The target is the protein component of ribonuclease P from Actinomycetota: MIGRLGTRGDFDALRRHGQRARSGPLQLQFLASVSTPRSTRVGYAIGRSVGNAVIRNRTRRRLRSIMTDLSSSESLLPCGDYLIRVQPAASQATFTELKDWTQTMLSDLKARS

The starting design is a minibinder of 64 residues: EINLEEFEYYDVYPEEPGEPHAWSVLVFEDDPKRPGRYKRFARAFGDTPEEAIAAAKAILEEQQ

Here is the predicted structure of the unmutated complex.
Amino acid sequence: MIGRLGTRGDFDALRRHGQRARSGPLQLQFLASVSTPRSTRVGYAIGRSVGNAVIRNRTRRRLRSIMTDLSSSESLLPCGDYLIRVQPAASQATFTELKDWTQTMLSDLKARS
Amino acid sequence: EINLEEFEYYDVYPEEPGEPHAWSVLVFEDDPKRPGRYKRFARAFGDTPEEAIAAAKAILEEQQ
Repeated sequence: MIGRLGTRGDFDALRRHGQRARSGPLQLQFLASVSTPRSTRVGYAIGRSVGNAVIRNRTRRRLRSIMTDLSSSESLLPCGDYLIRVQPAASQATFTELKDWTQTMLSDLKARS
Repeated sequence: EINLEEFEYYDVYPEEPGEPHAWSVLVFEDDPKRPGRYKRFARAFGDTPEEAIAAAKAILEEQQ
């Protein structure tokens, strides 16, 4: 079960100390969990230029579904805090494109660990 | 006063079922002078969109 990235401090920590990856119109920040019990929390920052509320809500739900599926395994989704930023070029993205971009970013982060 | 629609990252959206509040707002502006920092930032919640928006505005007003 993935949780919600909640506080200003969580966003600050990700910004200052997180690892970063990019693929297509997506950016990912990740900060590994060192706390016990280990947990995974995800935030979605979707730019207004991506689309109207309907488009942004659909994009957020699709990304949440992708991350939830990956969270079944720490080898697929390491425990920690994630922020996914979505840039305007994603306005016409398909679910498959969102999934491929997400998996590419995660692969890049794992290659650097 | 604060016009939230001037922020590129400004989103008002329904929370998932089971969350304490029905609506969430995330709004922020990166700080071009301090990479790794936010210039302005608010994360707020409410039972209606209007309540969540008002809470976010209050947070941002305290940062000015």

The site is rich in positive charge, with target R4, R8, R15, R16, R48, R56, R60, R64 and R85 alongside the nonpolar F11 and A45. The binder meets it with three strands and their neighboring loops, which carry a mixture of acidic and hydrophobic side chains. All structures here are modeled rather than measured, so every effect on binding is a prediction.

Each candidate makes a pair of edits to the baseline, the best design so far. Its edits are carried forward only if it improves on that baseline.

What happens when the starting binder takes Y13→W and E15→D? The pair is computed to be favorable and becomes the baseline. On the binder's first strand, W13 rests against target R60 as the tyrosine did, perhaps offering the arginine a broader aromatic face. In the adjoining loop, the shorter D15 keeps the salt bridge to target R4 but stops packing against it, while binder E19 gains that packing. Either edit could account for the improvement.

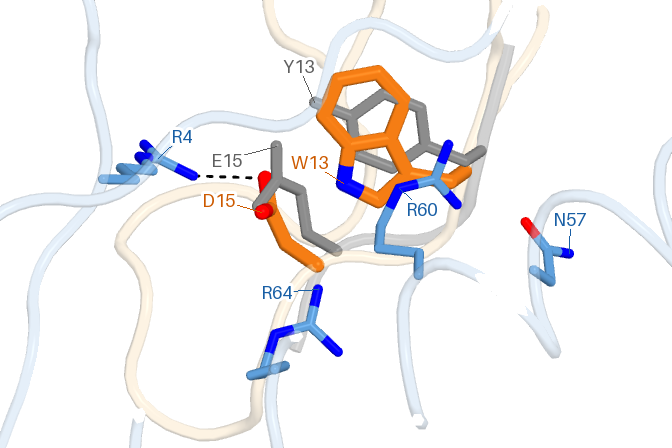
Y13→W and E15→D are shown near target R4, R60 and R64, with old side chains in gray, new ones in orange and target residues in blue. These views use one predicted model apiece and draw its polar contacts as dashes; the description keeps to bonds found in a majority of the models.

How do Y9→I and Y38→E fare in the binder's loops? They are computed to be strongly unfavorable, leaving no reliable bound arrangement. In the baseline, binder Y9 lies against target A45, I46, G47 and R85, while binder Y38 covers target F11 and R15. Glutamate might suit the arginine, but it is probably a poor substitute for a ring beside phenylalanine.

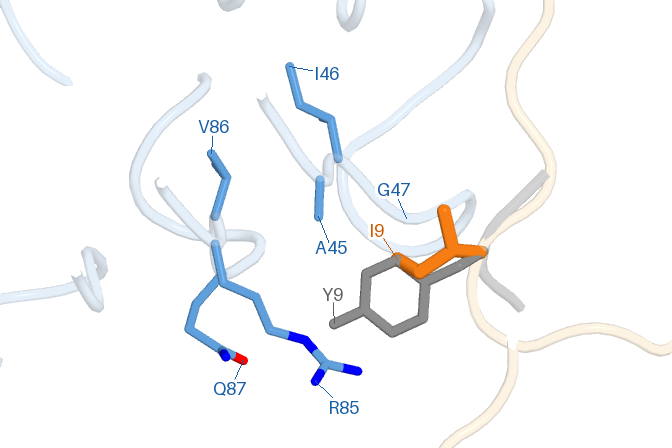
Y9→I is shown beside target A45, I46, G47 and R85.

What about S24→Y and D30→F on the binder's second strand? This candidate is computed to be highly unfavorable. Y24 packs against target R4, which the serine only grazed. F30 lies against target R15 and R85 but cannot reproduce the aspartate's salt bridges to them, and binder E8 loses its hydrogen bonds to target R48. The added packing seems a poor trade for these polar interactions.

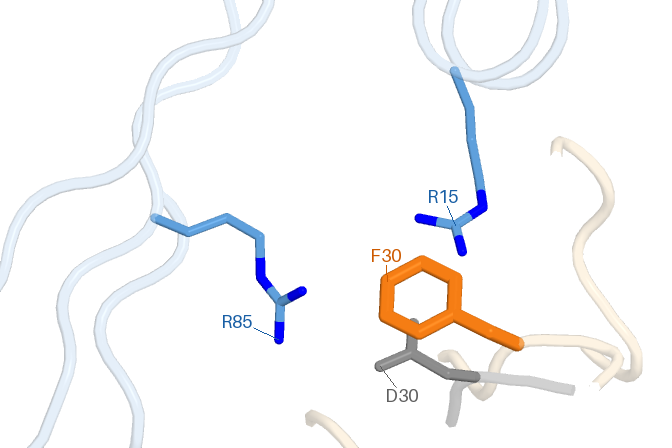
D30→F appears with target R15 and R85.

Where do Y9→R and P14→A lead? The result is computed to be markedly unfavorable. Binder R9 gives up the tyrosine's packing and brings a positive charge near target R85, so repulsion is a plausible cause. Binder A14 loses the proline's faint contact with target N57, and binder E8 no longer hydrogen-bonds through its side chain to the backbone of target R48 and S49.

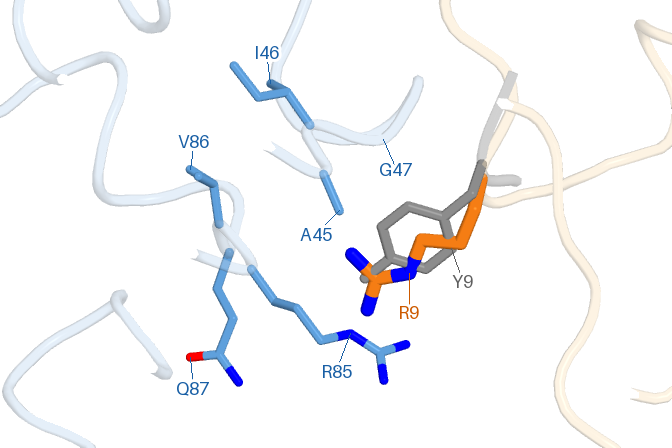
Y9→R is drawn near target A45, G47 and R85.

How does the binder respond to L26→F and R37→P? Together they are computed to be very unfavorable. L26, on its second strand, contacts target F11 and A45, whereas the larger F26 keeps only F11, suggesting a poorer fit. Binder P37 removes a positive charge near target R16 and merely brushes target D12 and R15. Neither that relief nor new hydrogen bonds elsewhere appears to compensate.

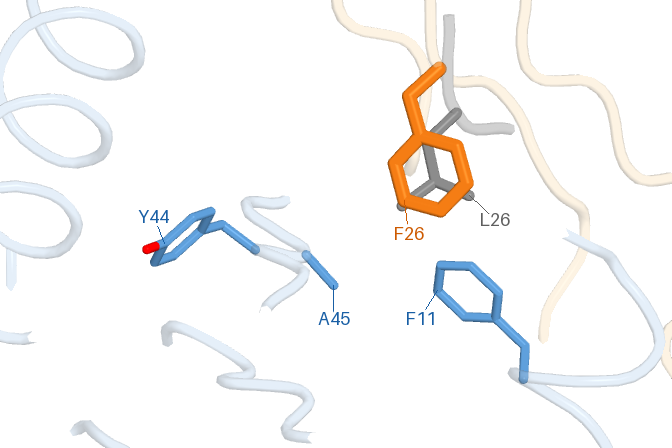
L26→F is shown with target F11, Y44 and A45.

What follows from E5→D and R43→W? The effect is computed to be strongly unfavorable. Binder D5 keeps a backbone hydrogen bond to target R48 but loses the salt bridge. On the binder's third strand, R43 hydrogen-bonds to the backbone of target L5 and packs against G6 and F11, while tryptophan only skims that target loop. The arginine's contacts may therefore outweigh its closeness to the like-charged target R4.

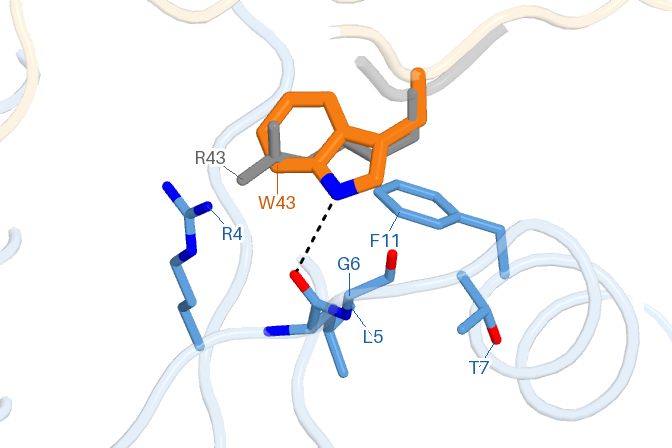
R43→W appears beside target R4, L5, G6, T7 and F11.

What if the third strand takes F41→M and R43→K? This pair is computed to be unfavorable by a wide margin, and the binder shifts position. Its F41 sat against target R8 and F11, but M41 finds no lasting partner. Binder K43 loses the arginine's contacts and ends up near the positive target R56. Keeping one residue hydrophobic and the other basic is apparently not enough, so shape probably matters.

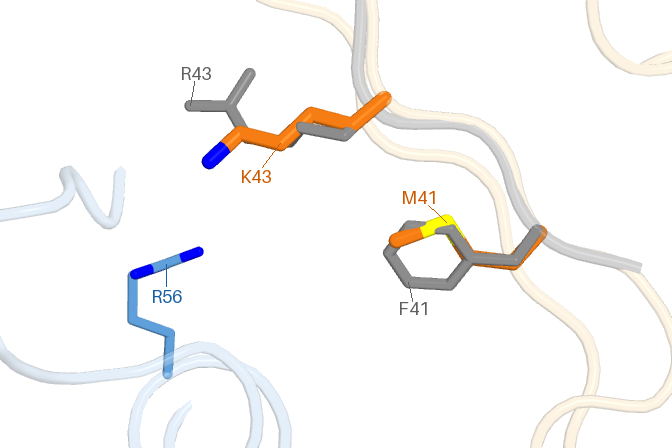
F41→M and R43→K are shown with target R56, with the old binder laid onto the new pose.

What do W13→D and G36→Q do? They are computed to be highly unfavorable, and the binder cannot be placed with confidence. Its W13 lay against target R60, while its G36 had only glancing contact with target R15 and R16. Aspartate complements arginine in charge but offers no ring to pack against it. Replacing glycine could also strain the binder's loop.

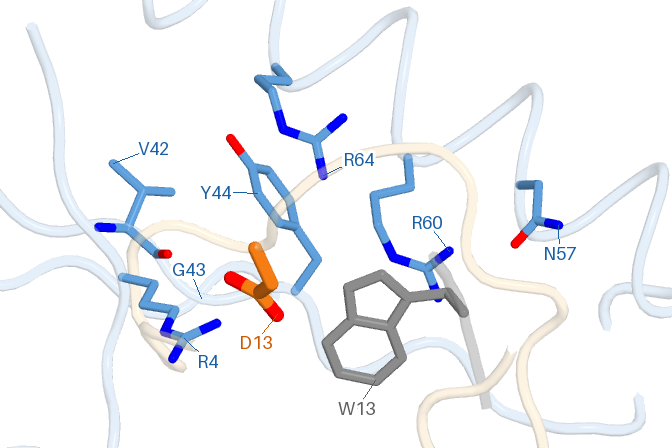
W13→D is laid onto the earlier design's pose near target N57, R60 and R64.

How do D11→A and E16→R affect the interface? The combination is computed to be severely unfavorable, with no dependable pose. In the baseline, binder D11 forms salt bridges with target R56 and R60, and binder E16 pairs with target R64. Removing one negative charge and reversing the other likely spoils the match to this arginine-lined helix.

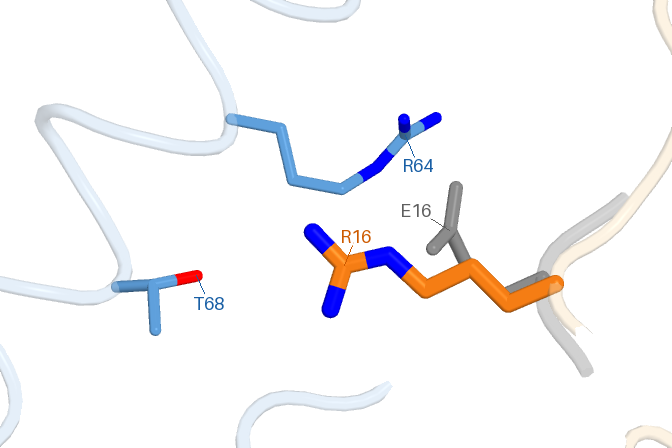
E16→R is overlaid on the earlier design's pose beside target R64 and T68.

And what comes of E16→D with F28→W? This candidate is computed to be strongly unfavorable, and the binder settles in a different position. Its D16 loses the glutamate's pairing with target R64 and only grazes target M1. Its W28 contacts target F11 and A45, where phenylalanine contacted A45 and R85. The bulkier ring may drive the shift, though this pair alone cannot establish that.

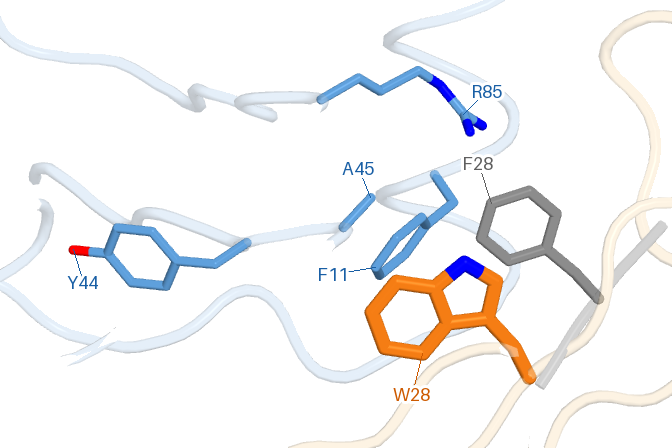
F28→W is drawn with target F11, Y44, A45 and R85.

What is the effect of P20→E and S24→L? It is computed to be very unfavorable, and no trustworthy pose emerges. Both original binder residues make only slight contact with target R4, so their contacts do not explain the result. Losing a loop proline or enlarging a strand residue might disturb the binder's own shape.

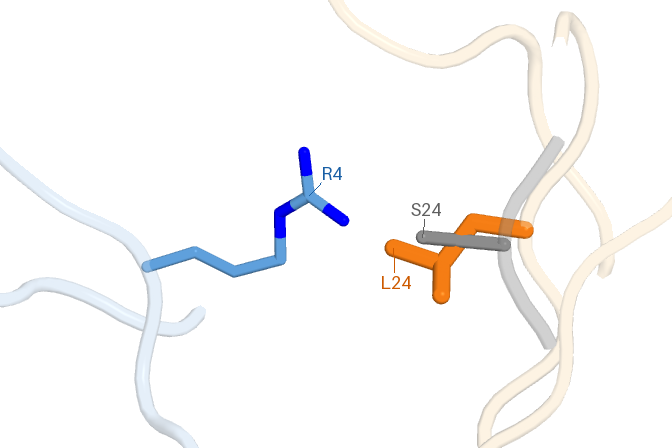
S24→L is shown next to target R4.

How does a candidate with F7→L and F41→Y compare? It is computed to be sharply unfavorable, with its placement left uncertain. Binder F7 hardly reaches target R48, whereas binder F41 rests against target R8 and F11. The added hydroxyl may fit poorly there, or F7 may support the binder's loop, and the paired edits leave both possibilities open.

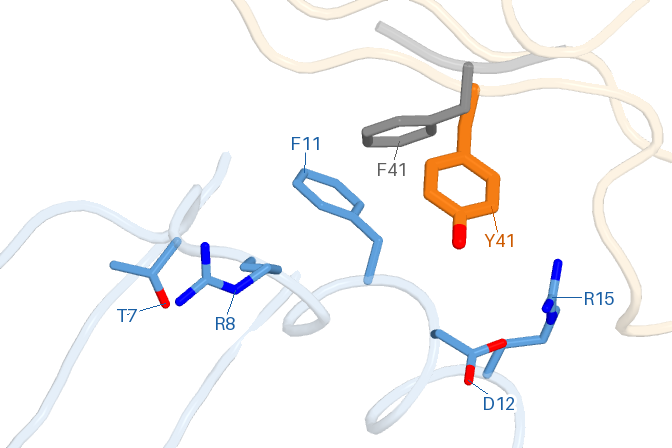
F41→Y appears among target R8, F11, D12 and R15.

What happens with E16→K and E19→I? These edits are computed to be highly unfavorable and yield no convincing complex. Binder E16 and E19 pack against and form salt bridges with target R64 and R4, respectively. Lysine reverses one charge and isoleucine removes the other, which would be expected to weaken attraction to so basic a surface.

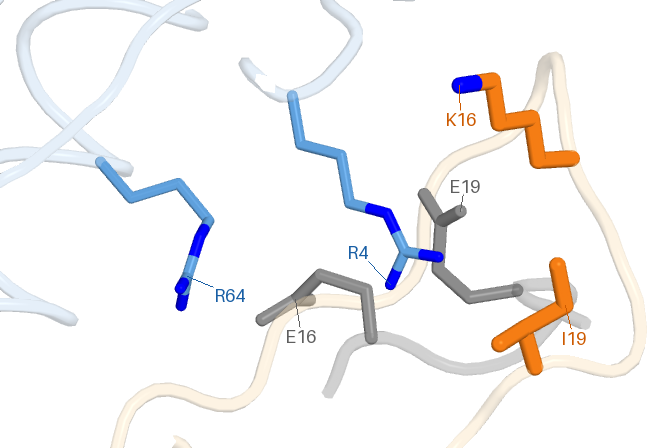
E16→K and E19→I are laid onto the earlier design's pose with target R4 and R64.

Where do Y9→N and P14→F take the design? They are computed to be favorable and join W13 and D15 in the new baseline. Binder N9 only brushes target G47 and R85, giving up the tyrosine's packing, and binder F14 has no stable contact where proline grazed target N57. The edited residues' contacts thus do not explain the gain. Elsewhere, the backbones of binder P20 and H21 gain hydrogen bonds to target R4, and binder E8 moves its packing from target G47 to S49. The benefit may be indirect, with the loops settling differently, but neither edit can be credited alone.

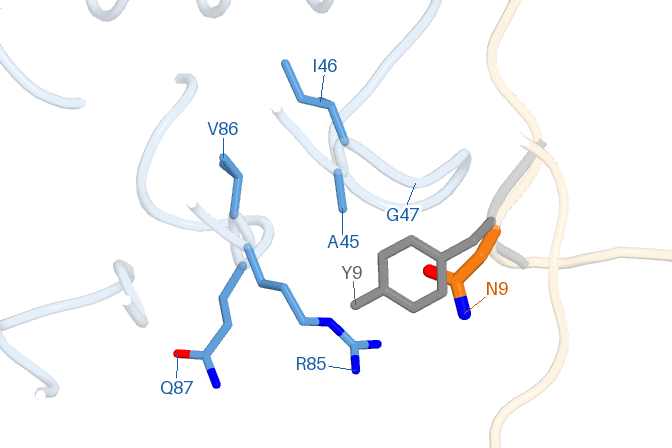
Y9→N is shown near target A45, I46, G47 and R85.

What do E6→K and L26→I do to this baseline? The outcome is computed to be strongly unfavorable, without a credible pose. Binder E6 scarcely meets target R48, but lysine would put positive charge in its vicinity. Isoleucine branches closer to the backbone than leucine and may not reproduce the fit of binder L26 against target F11 and A45.

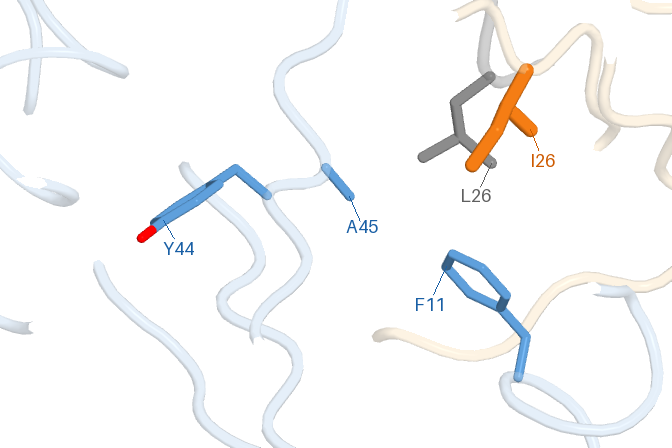
L26→I is overlaid on the earlier design's pose beside target F11, Y44 and A45.

How about E5→R together with R37→K? The pair is computed to be markedly unfavorable. Binder R5 loses the backbone hydrogen bond to target R48 and retains only a faint contact. Binder K37 gains a salt bridge to target D12, but loses the backbone hydrogen bond to target R15 and the packing against target R16, whose like charge remains close. The charge reversal at binder position 5 is a plausible contributor.

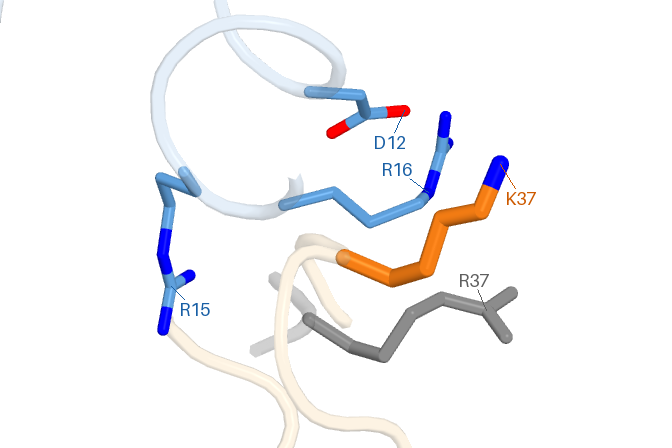
R37→K is drawn with target D12, R15 and R16.

What results from F7→K and R37→Y? This candidate is computed to be very unfavorable, and its position on the target is unresolved. Binder F7 lightly touched target R48, so lysine may introduce repulsion. Tyrosine could also unsettle the loop where binder R37 packed against target R16 and hydrogen-bonded through its backbone to target R15.

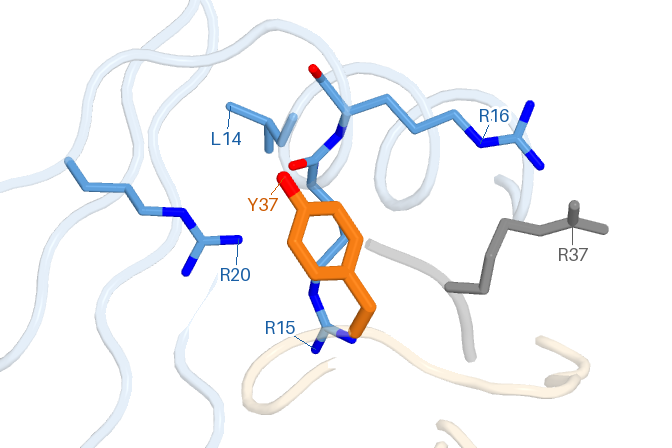
R37→Y is laid onto the earlier design's pose near target R15, R16 and R20.

What changes with E16→D and R37→T? The effect is computed to be roughly neutral, so the baseline stays. Binder D16 loses the salt bridge and packing with target R64. Binder T37 keeps the backbone hydrogen bond to target R15 while shedding both the packing and the like charge at target R16. The edits may offset each other, or both may matter little. Since D16 is tolerated here, F28→W becomes the likelier cause of the earlier setback, although the baseline differs.

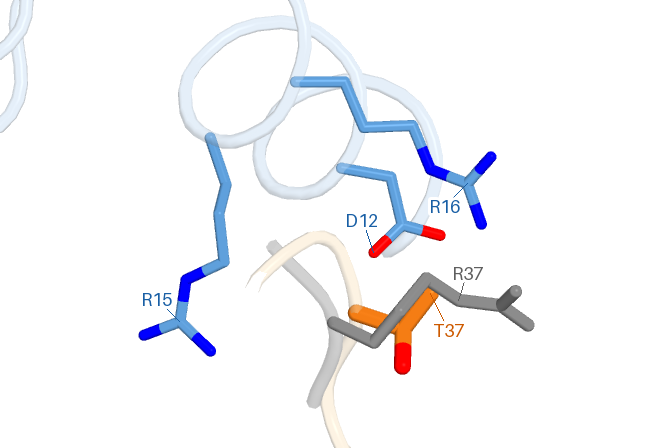
R37→T appears beside target D12, R15 and R16.

The best design carries Y9→N, Y13→W, P14→F and E15→D. It is computed to be favorable relative to the start, and its interface is predicted with confidence.

Its sequence is: EINLEEFENYDVWFDEPGEPHAWSVLVFEDDPKRPGRYKRFARAFGDTPEEAIAAAKAILEEQQ

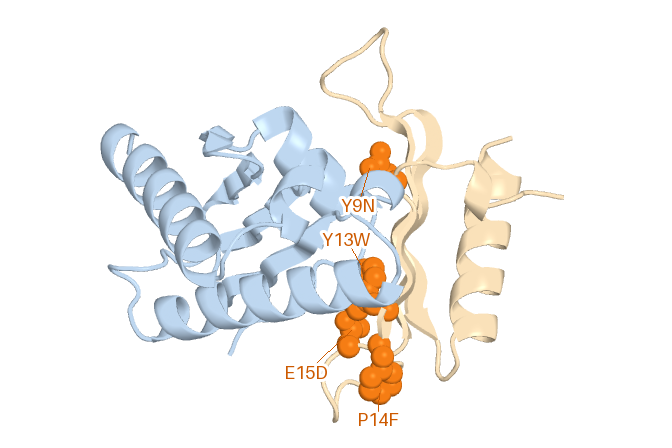
The whole final complex is shown with the target in pale blue, the binder in pale orange and the side chains that differ from the start as orange spheres.

For this target, the predictions favor a binder that combines acidic side chains with a closely fitted hydrophobic patch. Binder D11 pairs with target R56 and R60, binder D15 and E19 with target R4, and binder D30 with target R15 and R85. Binder position 16 is best kept acidic near target R64, though its salt bridge may be dispensable. Binder L26, F28, Y38 and F41 cover the patch at target F11 and A45, while aromatic rings at binder positions 10 and 13 lie against target R48 and R60.

The favored models also use backbone hydrogen bonds. These link binder E5 and E8 to target R48, binder P20 and H21 to target R4, and binder R43 to target L5, making 43 a position where arginine appears useful. Binder position 9 need not be aromatic, since asparagine serves when accompanied by F14.

Because every edit comes with a partner, advice about single positions remains an inference. With that limit, the predictions argue against adding positive charge near the target's arginines, exchanging salt-bridging acids for hydrophobic residues, and reshaping the side chains over target F11 and A45, even through edits that look conservative.